User: The target is a KTSC domain-containing protein from Hyphomicrobiales: MGIKKVVGGLRYDTTKAEAVCRYERGYPRDFEYEDTTLYRTSGGRFFLAGEGGARSRWAERVSGGLQGGEGLIPITVEGAREFAEQHADAETVERFFAVEGA

The starting nanobody, numbered sequentially along its chain, is: EVQLVESGGGLVKPGGSLRLSCAASGFTFSDYYMAWFRQAPGKEREFVSAISRYGSTNYADSVKGRFTISRDNAKNSLYLQMNSLRAEDTAVYYCAATDDYAWFFPHDFLYDYWGQGTLVTVSS

Predicted structure:
């Protein structure tokens, strides 16, 4: 369904936030599998949420090594812009972030 | 070819300070995310701090408030200011780099390039 987490007294919920952009790599059984979405809350905060294999950013440490996992990480506006600039088109970046003309 | 060369390690008493440097070459430094990792004898390599290409920072809980990561893109250099050093900070410190989004995540496998390390010893 969705991913929900409380961090610093704030509730983050993928089912109630706007998806900004998505990064996908590989298939669910791959060690490097990743499915990460940048979200913006109605209050204007950003977070990443997703899942992946044992060699992805969402990997979890367990007894005996790493395994696949899922999670949610609140990020700064600057971090969100950087993620979106790498994984979204210019129109999407301009919708959510201030940009200057070159 | 890509090179990362750490310096500034040494012997220091508890409560002291050191500043580590990492000189980078062979890539466009301003496009890269940079990080420091450390490895104590007999332990796994662990995340210390990372800095995005725009200067946003992340720190392991064990070093927050004591260590400061910074970068100087004009000098192709990464720095780690270490204050209030403790015996548990003794380790080989490594500079690491990647051009992919990694700095919010503590995993060493996310980084493509590594230096050879500089030893920091905190002892009376």
């Amino acid at each position: 369904m969705g991913i929900k987490k409380v961090v610093g007294g704030l509730r983050y919920d993928t089912t109630k936030a706007e998806a900004v952009c998505r990064y996908e790599r590989g298939y669910p059984r791959d060690f490097e599998y990743e499915d990460t979405t940048l979200y913006r809350t109605s209050g204007g905060r950003f977070f990443l949420a997703g899942e992946g294999g044992a060699r992805s950013r969402w990997a979890e440490r367990v007894s005996g090594g790493l395994q696949g996992g899922e999670g949610l990480i609140p990020i700064t506006v600057e971090g969100a812009r950087e993620f979106a600039e790498q994984h979204a088109d210019a129109e999407t970046v301009e919708r959510f972030f201030a940009v200057e003309g070159a | 070819e890509v090179q990362l060369v750490e310096s500034g390690g040494g012997l220091v008493k508890p409560g002291g300070s050191l500043r580590l440097s990492c000189a980078a070459s062979g890539f466009t430094f301003s496009d890269y995310y940079m990080a420091w990792f450390r490895q104590a004898p007999g332990k796994e390599r662990e995340f210390v701090s990372a800095i995005s290409r725009y200067g946003s920072t992340n720190y392991a809980d064990s070093v927050k408030g004591r260590f400061t990561i910074s970068r100087d893109n004009a000098k192709n250099s990464l720095y780690l200011q270490m204050n209030s050093l403790r015996a548990e900070d003794t380790a080989v410190y490594y500079c690491a780099a990647t051009d992919d989004y990694a700095w919010f995540f503590p995993h060493d496998f996310l980084y493509d390039y590594w230096g050879q390390g500089t030893l920091v010893t905190v002892s009376s």

Reply: All structures here are modelled, so each effect on binding is a prediction rather than a measurement.

User: The first candidate changes binder Phe104, which rests against target Ile75 from CDR3, to His. Is it predicted to be affinity-enhancing, affinity-reducing or neutral?

Reply: About neutral in the prediction, so the starting design stays as the parent, the best design so far. His104 still lies against Ile75, suggesting that this contact tolerates a smaller, more polar ring.

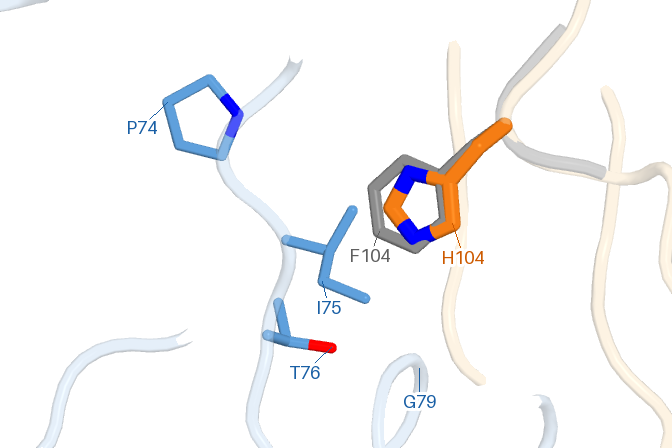
Phe104 to His, with the old side chain gray, the new one orange, and target Pro74, Ile75, Thr76 and Gly79 blue. Each close-up shows one of several predicted models, with close polar atoms joined by dashes; some don't hold up in repeat predictions, and the text doesn't count them.

User: Binder Tyr101 in CDR3 lies against target Glu82 and Phe83. Its hydroxyl hydrogen-bonds to the target's Gly79 backbone, and its backbone to Arg57 and Gln86. What does Tyr101 to Phe do to the strength of the complex?

Reply: It is predicted to strengthen it, and this candidate becomes the parent. Phe101 gives up the hydroxyl's bond, keeps the other contacts and adds packing against target Leu48 and Gly79. This partly hydrophobic site probably prefers a ring with no polar group to bury.

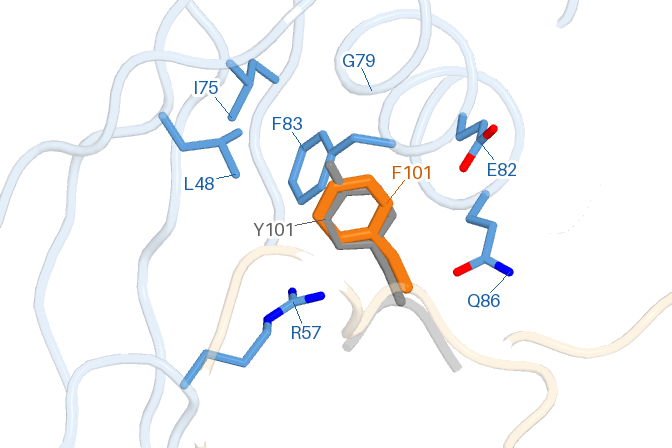
Tyr101 to Phe among target Leu48, Gly79, Glu82 and Phe83.

User: With that ring against target Leu48, Gly79, Glu82 and Phe83, does Phe101 to Ser weaken binding?

Reply: Yes, predicted binding falls sharply, and the parent stays. No reliable bound arrangement emerges, probably because serine is too small and polar to fill the ring's place.

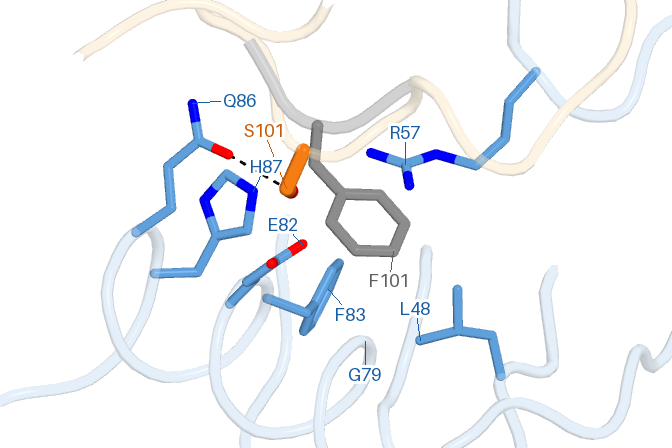
Phe101 to Ser, shown with target Leu48, Arg57, Phe83 and Gln86.

User: Binder Tyr33 in CDR1 touches and hydrogen-bonds to target Glu82. Binder Trp103 in CDR3 also bonds to Glu82 and covers target Gly79. Say whether Tyr33 to Phe with Trp103 to His hurts or helps binding.

Reply: The pair helps greatly in the prediction and is carried forward. Phe33 still touches Glu82, while His103 only grazes Gly79 and Glu82. Both old hydrogen bonds go, but Glu82 gains a salt bridge with binder Arg53 and bonds to the backbones of binder Arg53 and Tyr54. The smaller side chains may let CDR2 settle closer, though neither mutation can be credited alone.

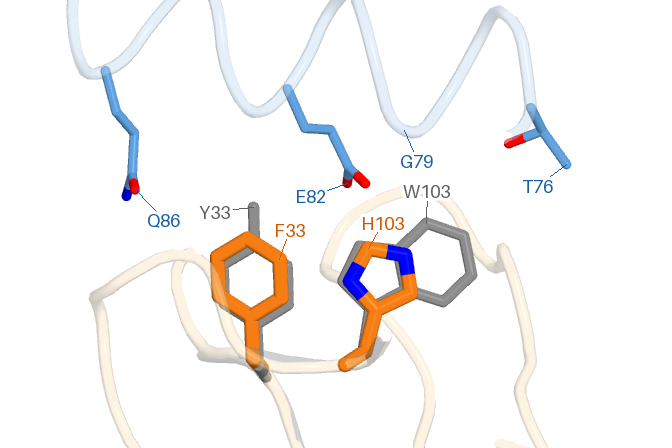
Trp103 to His and Tyr33 to Phe near target Thr76, Gly79, Glu82 and Gln86.

User: The next candidate combines Phe33 to Tyr, Tyr54 to Arg, Ser56 to Leu and Phe104 to Leu. Phe33 touches target Glu82, and Phe104 target Ile75. In CDR2, Tyr54 contacts and hydrogen-bonds to target Glu82 and Glu85, and Ser56 bonds to target Thr76. If made, would it lose grip?

Reply: No, its grip is expected to tighten, and it becomes the parent. Arg54 keeps the backbone bond to Glu82, forms a salt bridge with Glu85 and lies against target Arg81 despite their like charges. Leu56 meets target Glu78, Tyr33 bonds to Glu82 again, and Leu104 holds Ile75. Binder Arg53 loses its bonds to Glu82, and Phe101 its contact with target Gly79. The new CDR2 contacts plausibly outweigh these losses, but all four mutations arrive together.

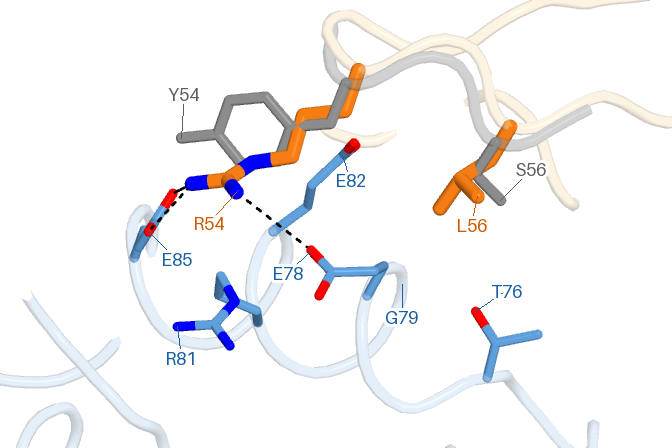
Tyr54 to Arg and Ser56 to Leu beside target Thr76, Glu78, Arg81, Glu82 and Glu85.

User: Binder Tyr33 bonds to target Glu82, and Phe105 in CDR3 nestles among target Leu48, Arg57, Trp58 and Ile73. Classify Tyr33 to Trp with Phe105 to Arg by its effect on affinity.

Reply: Strongly affinity-reducing, as modelled, with no dependable complex, so the parent stays. Arginine would bring a charge into a largely hydrophobic pocket beside Arg57. That is a likely cause, although the bulk of Trp33 may contribute.

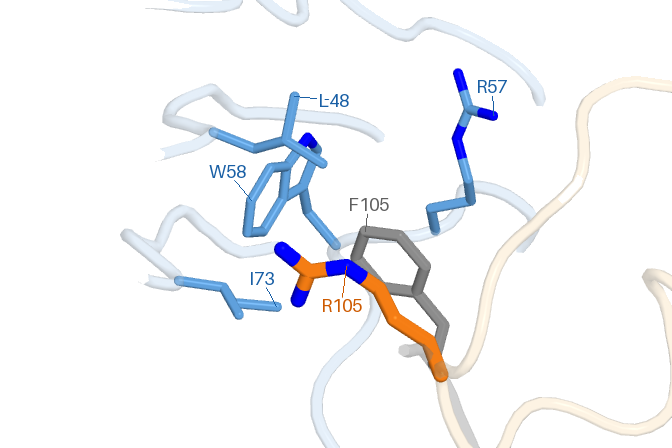
Phe105 to Arg, laid onto the parent's pose, with target Leu48, Arg57, Trp58 and Ile73.

User: Binder Arg53 now only brushes target Glu82, Glu85 and Gln86. What does Arg53 to Asn do to the strength of the complex?

Reply: It weakens the modelled complex and is dropped. Asn53 scarcely reaches Glu82, while binder Tyr33 gains a bond to Gln86 and Leu56 a contact with Glu82. These contacts do not explain the decline. Arginine may supply longer-range attraction to the acidic helix.

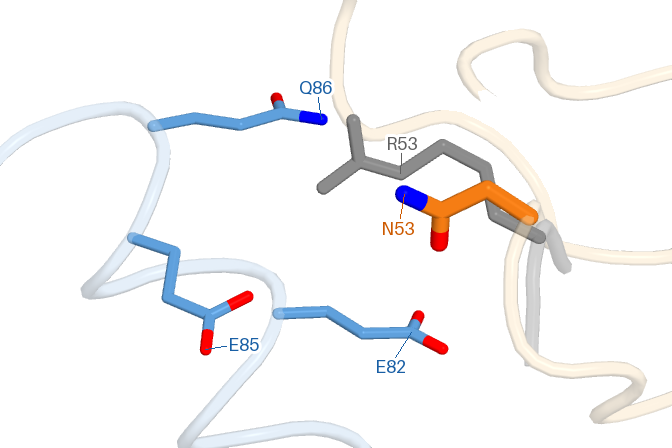
Arg53 to Asn near target Glu82, Glu85 and Gln86.

User: Binder Leu56 leans on target Glu78. Does Leu56 to Asn weaken binding?

Reply: Yes, it is predicted to, so leucine stays. Asn56 makes only glancing contact with target Thr76, Glu78, Gly79 and Glu82, and binder Arg54 loses its packing against target Arg81. Leucine probably covers the carbon stretch of Glu78 better than a polar amide does.

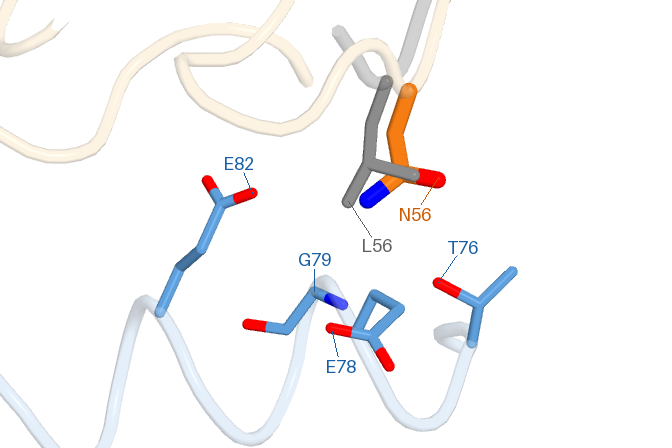
Leu56 to Asn with target Thr76, Glu78, Gly79 and Glu82.

User: Binder Asp100 in CDR3 hardly contacts the target, just skimming Gln86. Say whether Asp100 to His hurts or helps.

Reply: It hurts predicted binding badly and is not kept. The binder finds no convincing placement, which so faint a contact cannot explain. Aspartate may help hold CDR3 in shape.

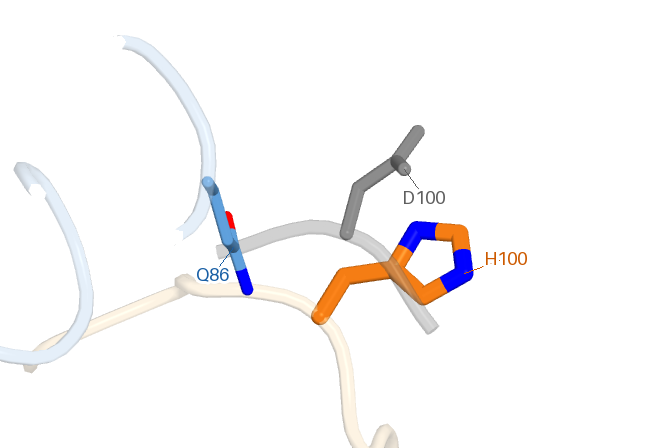
Asp100 to His beside target Gln86.

User: Binder Arg54 lies along target Arg81 and Glu82, bonds to Glu82 through its backbone and pairs with Glu85. If the Arg54 to Phe candidate were made, would it lose grip?

Reply: Yes, its grip is expected to loosen, so arginine stays. Phe54 retains only the packing against Glu82. The salt bridge and backbone bond appear to be worth more than any relief from repulsion by Arg81.

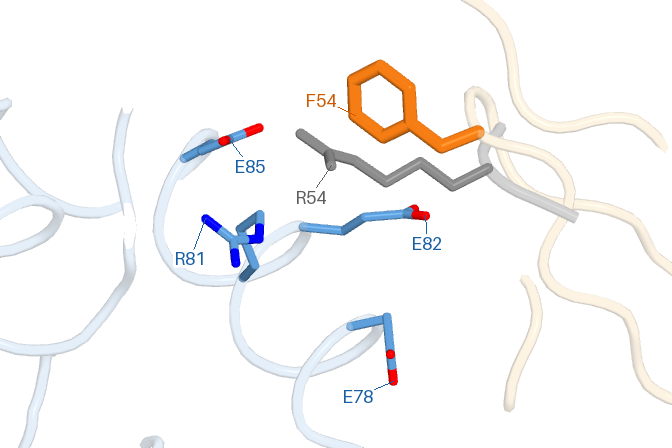
Arg54 to Phe beside target Glu78, Arg81, Glu82 and Glu85.

User: In this parent, binder Phe101 touches target Leu48, Glu82 and Phe83, with backbone bonds to Arg57 and Gln86. How would you classify Phe101 to Tyr?

Reply: Affinity-reducing in the prediction, so phenylalanine stays. Tyr101 keeps those contacts and bonds to the target's Gly79 backbone, and binder Asp100 gains a salt bridge with target Arg57. However, binder Arg54, Leu104 and Phe105 lose their packing against target Arg81, Ile75 and Leu48, respectively. Accommodating the hydroxyl seems to cost more than its bond returns, consistent with the earlier comparison of these two rings.

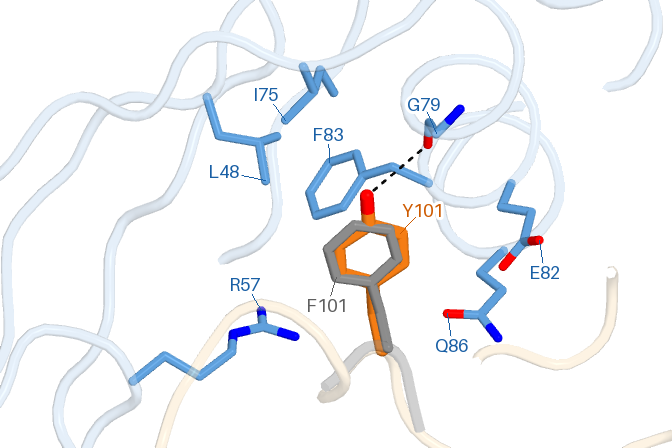
Phe101 to Tyr among target Leu48, Ile75, Gly79 and Phe83.

User: Binder Phe109 in CDR3 sits against the target's loop residues Arg55, Ser56 and Leu66. What does Phe109 to Asp do to the strength of the complex?

Reply: It is predicted to weaken it severely, leaving no trustworthy pose, and the parent stays. An acid could in principle pair with Arg55, but this patch apparently needs a broad nonpolar surface.

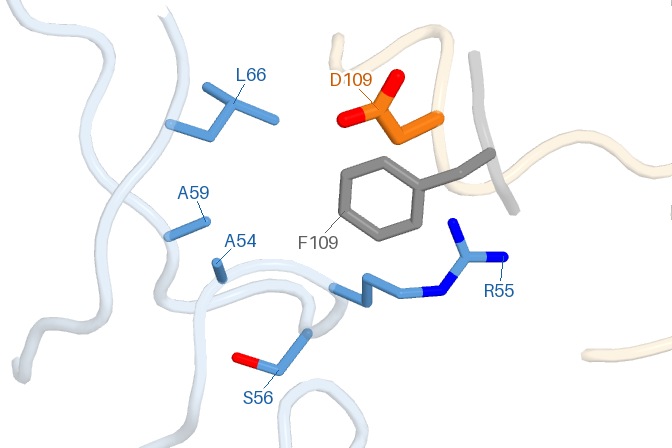
Phe109 to Asp with target Arg55, Ser56 and Leu66.

User: Binder Tyr33 bonds to target Glu82, and the backbone of binder Asp99 to target Gln86. Leu104 touches target Ile75, and Phe109 covers the same loop patch. Does combining Tyr33 to Thr, Asp99 to Tyr, Leu104 to Trp and Phe109 to Asp weaken binding?

Reply: Yes, computed binding is far weaker, with no credible complex, and none is kept. Phe109 to Asp does comparable damage alone and could account for this, so little can be learned about the other three.

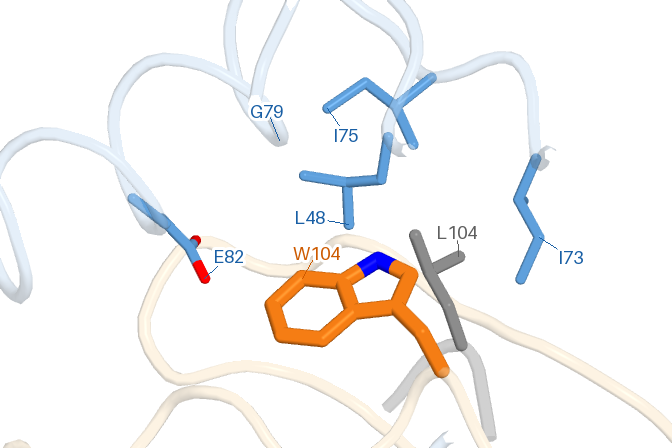
Leu104 to Trp, superimposed on the parent's pose, near target Leu48, Ile73 and Ile75.

User: Consider Arg53 to Lys, Leu56 to Arg, His107 to Leu and Leu110 to Tyr. Arg53 skims the target helix and Leu56 touches its Glu78. In CDR3, His107 lies against target Arg57 and Ala59 and bonds to their backbones, while Leu110 also touches Arg57. Say whether the set hurts or helps.

Reply: It hurts greatly in the prediction, and the parent stays. The pose is too uncertain to read contacts from. Leucine cannot make the side-chain hydrogen bonds of His107, which may matter, but no single mutation can be blamed.

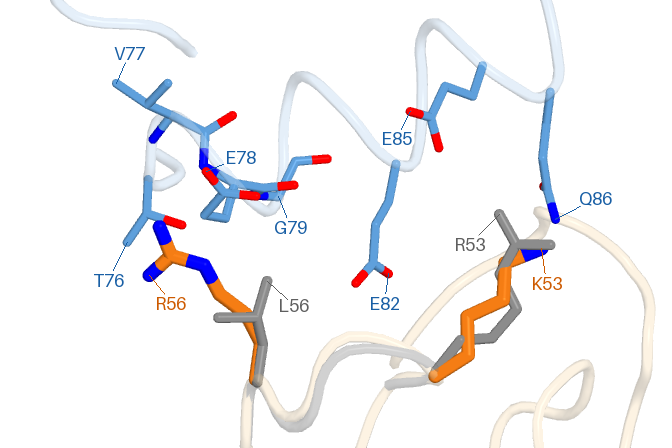
Leu56 to Arg and Arg53 to Lys, placed on the parent's pose, with target Glu78, Glu82 and Glu85.

User: Binder Arg53 sits at the edge of the interface, and Phe105 among target Leu48, Arg57, Trp58 and Ile73. Would a candidate with Arg53 to Pro and Phe105 to Lys lose grip?

Reply: Yes, its predicted grip loosens drastically, with no clear binding mode, and it is set aside. A charge in the hydrophobic pocket is again suspect, though proline could also distort CDR2.

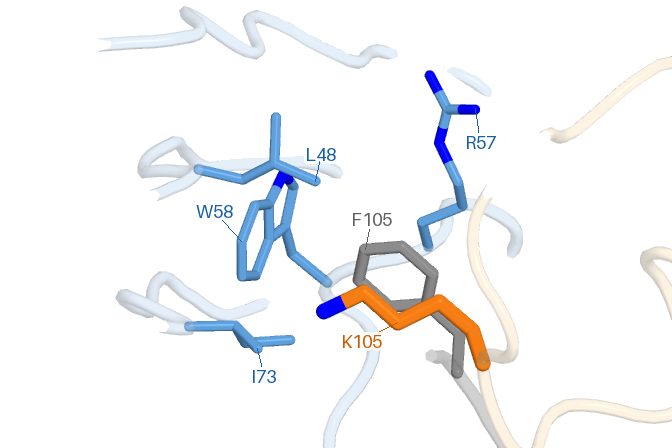
Phe105 to Lys, overlaid on the parent's pose, among target Leu48, Arg57, Trp58 and Ile73.

User: Return to binder Phe109, against target Arg55, Ser56 and Leu66. Is Phe109 to Ser affinity-enhancing, affinity-reducing or neutral?

Reply: Strongly affinity-reducing, as computed, so the parent stays. Ser109 only grazes Arg55, and binder Arg54 loses its packing against target Arg81. Since uncharged serine and charged aspartate both fare badly, the missing ring is the likely common cause.

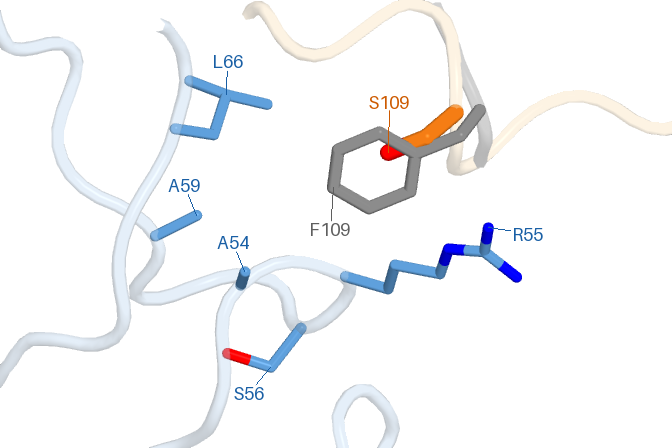
Phe109 to Ser beside target Arg55, Ser56, Ala59 and Leu66.

User: Binder Arg54 pairs with target Glu85, Leu56 touches target Glu78, Phe105 fills the pocket by target Trp58, and Leu110 meets target Arg57. What do Arg54 to Tyr, Leu56 to Lys, Phe105 to Tyr and Leu110 to Glu together do to the complex?

Reply: They are predicted to weaken it greatly and are not kept. No reliable pose emerges. The set removes a salt bridge and makes three nonpolar contact residues more polar, and any of these changes could contribute.

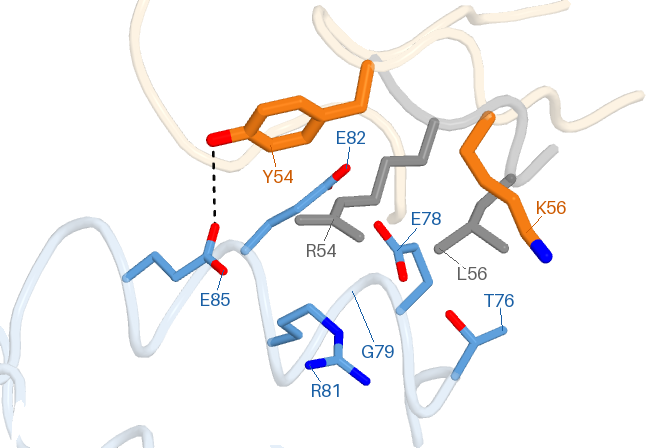
Arg54 to Tyr and Leu56 to Lys near target Glu78, Arg81, Glu82 and Glu85.

User: Binder Tyr33 bonds to target Glu82, and Phe101 sits against target Leu48, Glu82 and Phe83. Does Tyr33 to Leu with Phe101 to Thr weaken binding?

Reply: Yes, predicted binding drops steeply, without a well-defined complex, and the parent stays. Threonine probably leaves the ring's space unfilled, much as serine would, though Leu33 also cannot make the tyrosine's hydrogen bond.

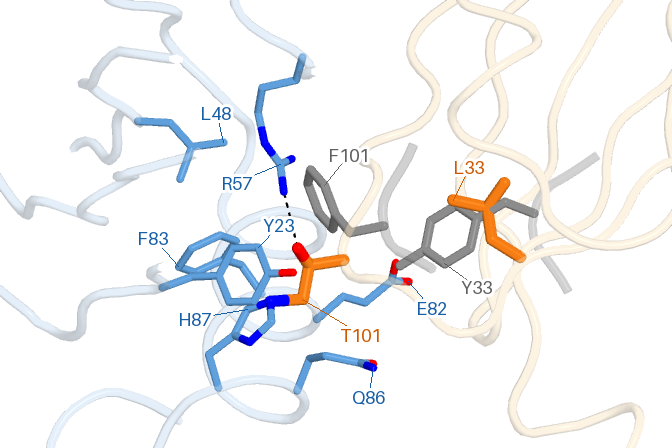
Phe101 to Thr and Tyr33 to Leu with target Leu48, Glu82, Phe83 and Gln86.

User: Which candidate is best overall, and what does this target want from a binder?

Reply: The best carries Tyr54 to Arg, Ser56 to Leu, Tyr101 to Phe, Trp103 to His and Phe104 to Leu, and is predicted to bind far better than the start. Its sequence is: EVQLVESGGGLVKPGGSLRLSCAASGFTFSDYYMAWFRQAPGKEREFVSAISRRGLTNYADSVKGRFTISRDNAKNSLYLQMNSLRAEDTAVYYCAATDDFAHLFPHDFLYDYWGQGTLVTVSS

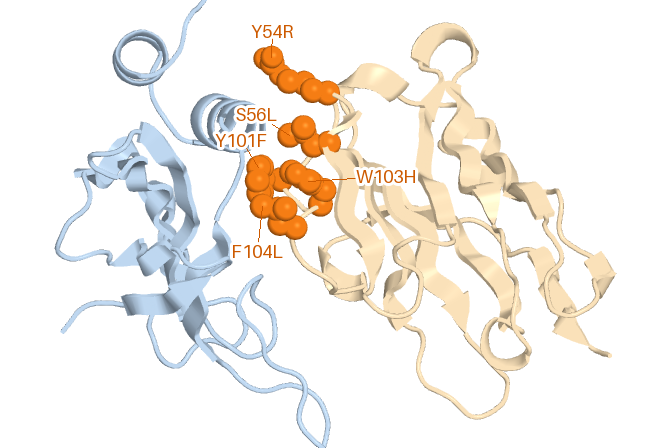
The whole final complex, with the target pale blue, the binder pale orange and side chains that differ from the start as orange spheres.

The predictions favor three phenylalanines in the binder's CDR3: Phe101 against target Leu48 and Phe83, Phe105 in the pocket by target Trp58 and Ile73, and Phe109 on target Arg55, Ser56 and Leu66. Binder His107 and Leu110 add contacts around target Arg57, though they, like Phe105, are changed only alongside other positions. Position 104 looks more tolerant.

Along the target's acidic helix, they favor arginines at binder positions 53 and 54 and leucine at 56. Binder Tyr33 and Ser52 offer hydroxyls to target Glu82, and elsewhere framework Glu44 pairs with target Arg61.

They argue against small polar residues at binder positions 101 and 109, tyrosine at 101, and probably positive charge at 105. They also favor keeping Asp100, which, like Arg53, matters more than its faint contact suggests.